The target was a UPF0261 domain-containing protein from Anaerolineae, possibly a single domain of it: MEELAQQGLFIGVIDFTTDELADELVGGFHNGGPDRLRVVGRLGLPQVVVPGCIDFTVHGPPHEVPDNLRGRPIYTHNPVFTLVRTLKPEMAELGRRFAERLNEASGPLKIVYPTQGLSIPSFSPTESHPQGGVFWDPEADAAFMTELRANLRPDVPILEYPRHVNDPEFGVEVAELFLKMIEI

The starting design was a 64-residue minibinder: SEEDKKQIFEKLLEIFDMAFELQKSGTDVDGIFVLPVNDKPDEYYKVKIILFASNLRIFLVKKQ

Computed backbone of the complex, before any changes:
Amino acid sequence: MEELAQQGLFIGVIDFTTDELADELVGGFHNGGPDRLRVVGRLGLPQVVVPGCIDFTVHGPPHEVPDNLRGRPIYTHNPVFTLVRTLKPEMAELGRRFAERLNEASGPLKIVYPTQGLSIPSFSPTESHPQGGVFWDPEADAAFMTELRANLRPDVPILEYPRHVNDPEFGVEVAELFLKMIEI
Amino acid sequence: SEEDKKQIFEKLLEIFDMAFELQKSGTDVDGIFVLPVNDKPDEYYKVKIILFASNLRIFLVKKQ
């Protein structure tokens, strides 16, 4: 968002996964900094925000997971990265932080939520996975949404879709909403 | 124009397909796609994509 944003060269943004906020809160690998989710809105630019991957933190190999996070659900993404599920109290705080930051937006904003899972390891129950994915935790995800709705400005639409975040149809919906928001 | 929106839409779908596959392997991307404006050969849009450790952001950039 560096020089192009400063020169007014952006038309809009699709912010599809926001794991950096979970990492910052819980102690994961990334740090989006205090302005993550604020900058696009402060510039008045159109944005579609999806809280994909907010349900985990990113760490190195399994032996590098901090002791205070051991015992949580984990997913071995590849030999380099281990994902750790964010829990219900942390999801609630993330909902509050999303609202706080996105309330600063002065331009068009829509939040789009895929109800059938926020990440690859989080998916609703299937025949082969009757408990759902290893990160499937609808109570924790509901805590995020409850706090988001409670603290977000009432003029900001939250659109829920019965899709997984990686379903191609979810991507279609996000792209359609984005293009309706922009003037080109 | 609506033609421009259609072209950008098709590119966004291609980007989502690519990003979802790369997320499965944990593969990172920092790239720019160039889309020529129909009927204006010296004009184009850029779509900047950042996919880093599961964080996906897509920026639509004005013509340069």

The site had two main parts. The binder's third strand paired, backbone to backbone, with the target strand running from L9 to T17. Alongside it, the binder's first helix lay across a largely hydrophobic surface that included target I14, F16, V172, A175 and L179. Target loops carrying H30, H77 and N78 bordered one end.

All structures and binding outcomes here were computed, not measured. Each candidate was made from, and compared with, the best design so far, called the parent.

## Candidate 1: S54E

Binder S54, in the loop before the third strand, made a backbone hydrogen bond to target T17. Per the model, binding moved upward after S54E, and this candidate became the parent. The glutamate kept that bond, packed against target F56 and H77, and hydrogen-bonded to H77. In this pose, its extra length probably reached surface that serine could not.

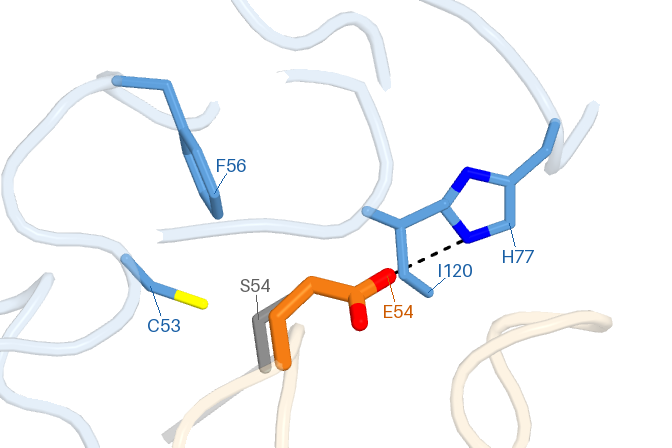
S54E beside target C53, F56, H77 and I120, with the old side chain gray, the new one orange and target residues blue. Here and below, any dashes link polar atoms that lie close in one sampled model; a bond that most other predictions lack is treated as absent in the text.

## Candidate 2: A53T and N55Y

Binder A53 rested on target H30, while N55, on the third strand, packed and hydrogen-bonded with target D19. For A53T with N55Y, the model expected binding to fall sharply, so the parent stayed. T53 lay against target H77 instead, and Y55 touched E20 but lost the D19 bonds. A bulky ring may be a poor substitute for a small hydrogen-bonding amide here, though neither replacement was tested alone.

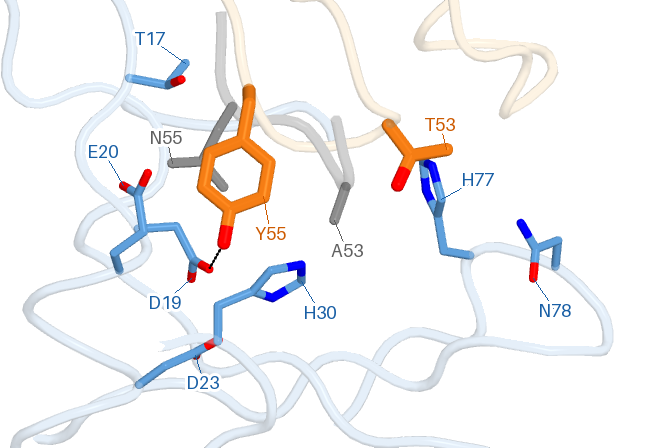
N55Y and A53T near target D19, E20, H30 and H77.

## Candidate 3: K5L, L56M and K63T

Binder K5, in the helix, hydrogen-bonded to the backbone of target L179 and I182 and touched I184. Binder L56 paired with target F16 and T17, and K63 grazed target G8. With K5L, L56M and K63T, binding was expected to decrease greatly, and the candidate was dropped. The model could not place the binder reliably. Leucine cannot make lysine's side-chain hydrogen bonds, but no new contacts were available to test that explanation.

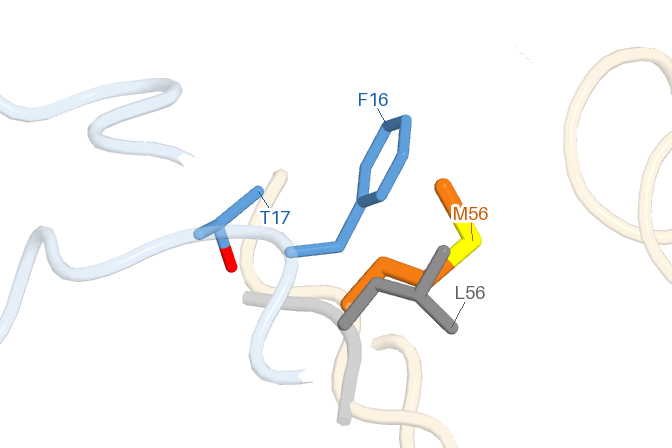
L56M beside target F16 and T17.

## Candidate 4: I8A, F52Y and E54N

Binder I8 touched target L179 from the helix, loop residue F52 lay on target H30, and E54 contacted target T17, F56 and H77. Predicted binding moved far downward after I8A, F52Y and E54N, leaving the parent in place. A8 still touched L179, Y52 added target F29, and N54 kept its hydrogen bonds but stopped packing on H77. These modest changes did not explain so large a drop.

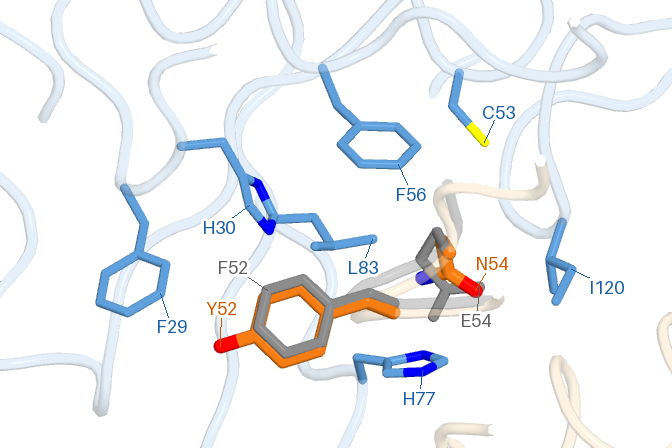
E54N and F52Y among target F29, H30, F56 and H77.

## Candidate 5: D28Y and I50R

Neither binder D28, in a loop, nor I50, on the second strand, touched the target consistently. For D28Y with I50R, the model expected binding to fall, and the pair was discarded. The new side chains found no steady partners either. Elsewhere, hydrogen bonds from binder K5 to target I182 and binder Q23 to target N166 disappeared, suggesting an indirect effect on how the helix sat.

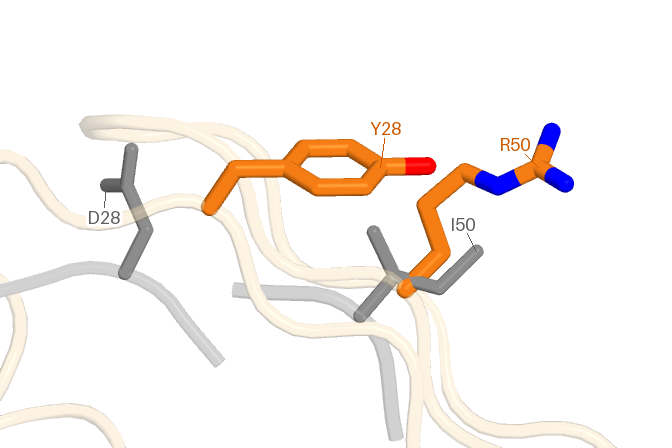
D28Y and I50R, with no target residue close enough to be drawn.

## Candidate 6: F9H and F20L

In the binder's helix, F9 covered target A175, E176 and L179, and F20 lay against target F16 and N166. Once F9H and F20L were made, binding was expected to decrease steeply, so the parent remained. No dependable pose emerged. Histidine is more polar than phenylalanine and leucine is smaller, so either may have weakened the helix's hydrophobic face.

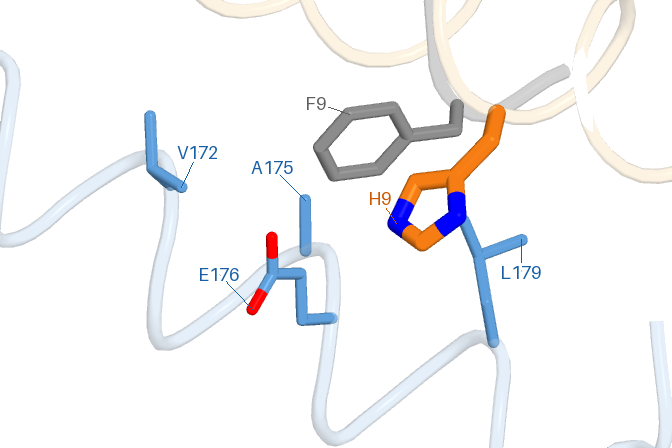
F9H beside target V172, A175, E176 and L179.

## Candidate 7: E43Y and I50R

Binder E43 and I50, both on the second strand, had no steady target contacts. After E43Y and I50R, modelled binding moved upward, making this the new parent. Y43 packed on target I184, while R50 formed a salt bridge with target E20 and lay against H30. These additions plausibly outweighed the hydrogen bonds lost by binder S1 and K5. Arginine had found no partner in candidate 5, so its usefulness apparently depended on context.

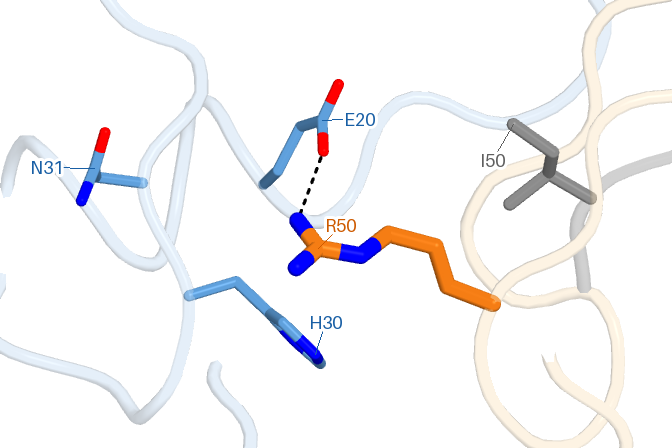
I50R near target E20, H30 and N31, with the old binder laid onto the new pose.

## Candidate 8: F9Y, L56I and I58Y

Binder F9 sat on target A175, E176 and L179. In the paired strand, binder L56 bonded to target F16 and T17, and I58 to target I14. For F9Y, L56I and I58Y, the model expected a large fall in binding, and none was kept. The strand pairing survived, but Y9 shifted to target P168 and V172, and Y58 packed on target I14 and F16. Binder L12 and L13 lost contacts, suggesting that added bulk displaced the helix.

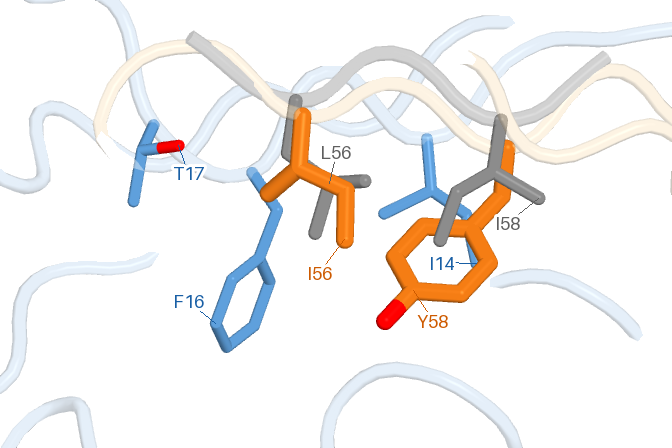
L56I and I58Y against target I14, F16 and T17.

## Candidate 9: F33M, Y43M and E54S

Binder F33, on the first strand, had no steady target contact, and Y43 touched target I184. Binder E54 now lay against target D19, C53 and F56, with backbone bonds to T17 and D19. With F33M, Y43M and E54S, binding was expected to stay about level, so the parent stood. M33 found no partner and M43 only brushed target I11 and I184. S54 retained the glutamate's contacts without placing a negative charge near D19, which may have offset looser packing at position 43.

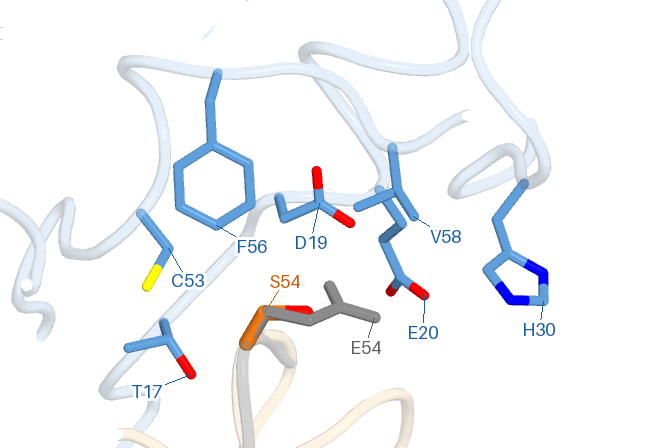
E54S among target T17, D19, C53 and F56.

## Candidate 10: L56N and I58W

Binder L56 and I58 paired with the target strand at F16, T17 and I14, and L56 also packed on target F16. Per the model, binding moved steeply downward after L56N and I58W, and both were dropped. The binder's position became uncertain. Burying a polar amide or fitting a large indole could each have disrupted this hydrophobic seam.

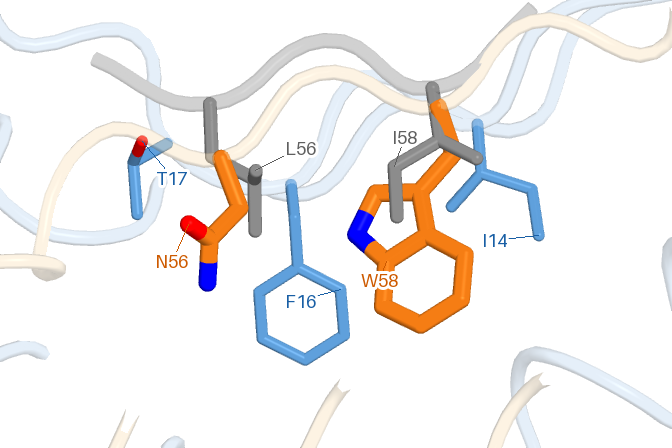
L56N and I58W beside target I14, F16 and T17.

## Candidate 11: F20W and G26D

Binder F20 touched target F16 and N166, and G26, just past the helix, made a backbone hydrogen bond to target N78. For F20W with G26D, the model expected binding to hold, and the parent was retained. W20 kept both contacts and added target T17, whereas D26 lost the bond and only skimmed target H77 and N78. There seemed to be room for a larger ring, although a gain and a loss may have cancelled.

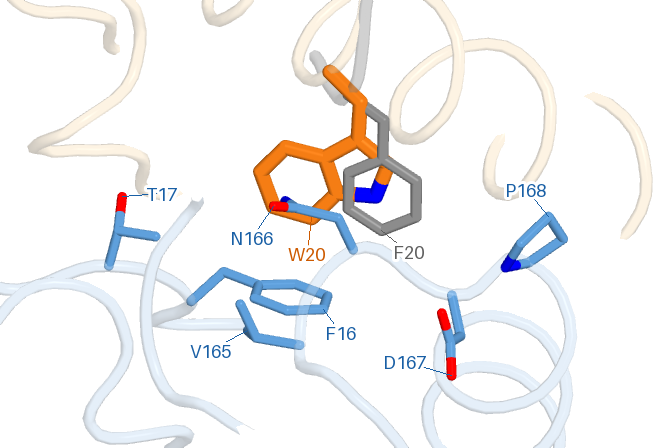
F20W near target F16, T17 and N166.

## Candidate 12: Y43N and A53S

Binder Y43 packed on target I184, and A53 now made a backbone hydrogen bond to target T17. With Y43N and A53S, binding was expected to decrease greatly, so neither was carried forward. N43 had no steady contact, and S53 lost the T17 bond, barely reaching target H30 and F81. Losing a hydrophobic contact, shifting the loop, or both could account for the drop.

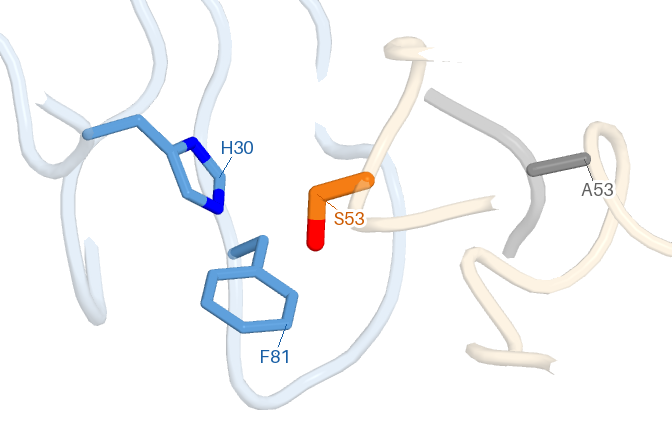
A53S near target H30 and F81, with the old binder laid onto the new pose.

## Candidate 13: S1G, D17E and L51G

Binder S1, at the chain's start, and D17, in the helix, had no steady target contacts, while loop residue L51 packed on target H30 and F81. Predicted binding moved upward after S1G, D17E and L51G, and this candidate became the parent. G1 and E17 also lacked partners, and G51 hardly touched the target. However, binder F52 gained target F56, and binder D28 gained target F81. Glycine may have let the loop settle more closely, though its contribution was not isolated.

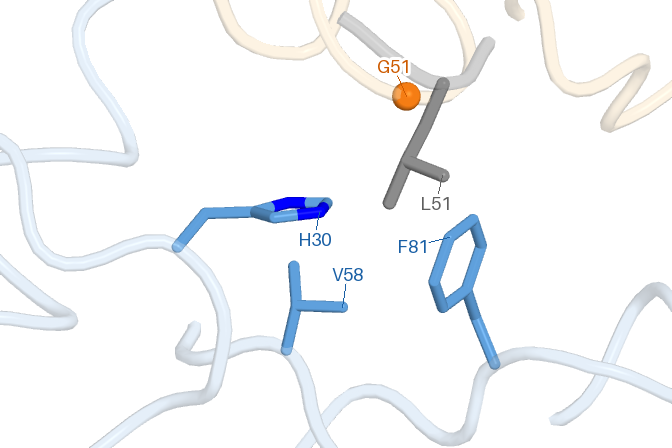
L51G near target H30, V58 and F81.

## Candidate 14: L56M

Binder L56 still packed on target F16 and paired with F16 and T17. For L56M alone, the model expected binding to hold, and leucine stayed. Methionine, similarly sized and hydrophobic, reproduced those contacts. This suggested that K5L or K63T lay behind the drop in candidate 3, although that candidate had a different parent.

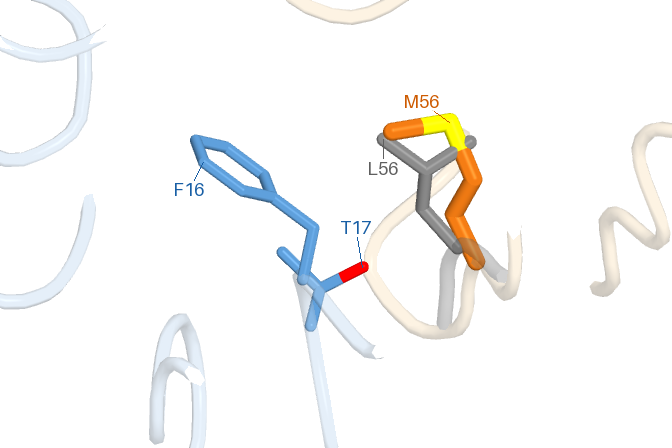
L56M against target F16 and T17.

## Candidate 15: Y44H

Binder Y44, on the second strand, had no consistent target contact. With Y44H, binding was expected to stay level, so the parent was unchanged. Histidine found no partner either, and the position probably contributed little to the interface.

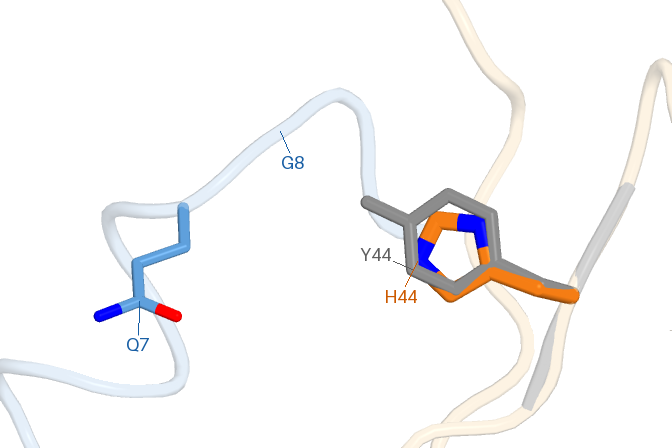
Y44H near target Q7 and G8.

## Candidate 16: V61A

Binder V61, late in the third strand, touched target G8 and F10. Modelled binding moved neither up nor down after V61A, and valine was retained. Alanine lost G8 but still reached F10, so a small side chain apparently sufficed.

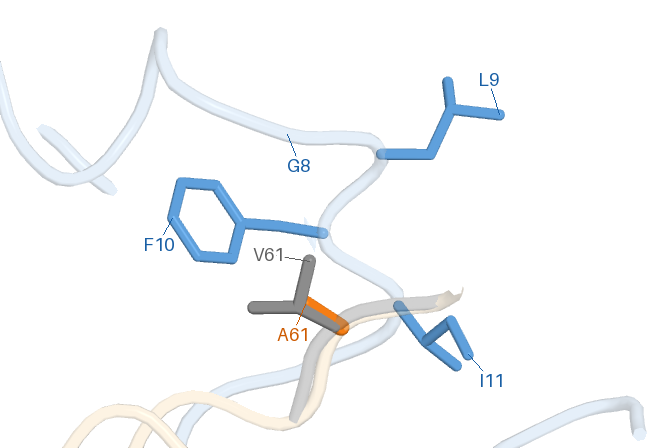
V61A beside target G8, L9, F10 and I11.

## The best design

Candidate 13 was the best overall, with a confidently modelled interface and far better predicted binding than the start. It carried S1G, D17E, E43Y, I50R, L51G and S54E: GEEDKKQIFEKLLEIFEMAFELQKSGTDVDGIFVLPVNDKPDYYYKVKIRGFAENLRIFLVKKQ

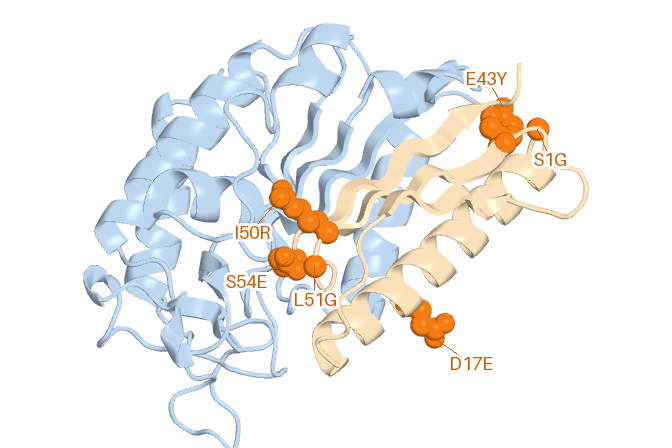
The final complex, with the target pale blue, the binder pale orange and side chains that differ from the start as orange spheres.

## What the target wanted

The predictions favored a binder strand, positions 56 to 62, paired with target L9 to T17, and a hydrophobic helix face built from binder F9, L12, L13, F16 and F20. Binder position 56 accepted leucine or methionine, position 20 a large aromatic ring, and position 61 valine or alanine.

Around this core, they favored a hydrophobic side chain at binder position 43 near target I184, arginine at 50 when it could reach target E20, and asparagine at 55 beside target D19. The best loop combined binder G51, F52, A53 and E54, although glutamate's early advantage over serine was not evident later.

The predictions argued against larger rings at binder position 58, more polar residues at 9, 53 or 56, asparagine at 43, tyrosine at 55 and leucine at 5. Each appeared only alongside other replacements, so these cautions are inferences rather than isolated effects.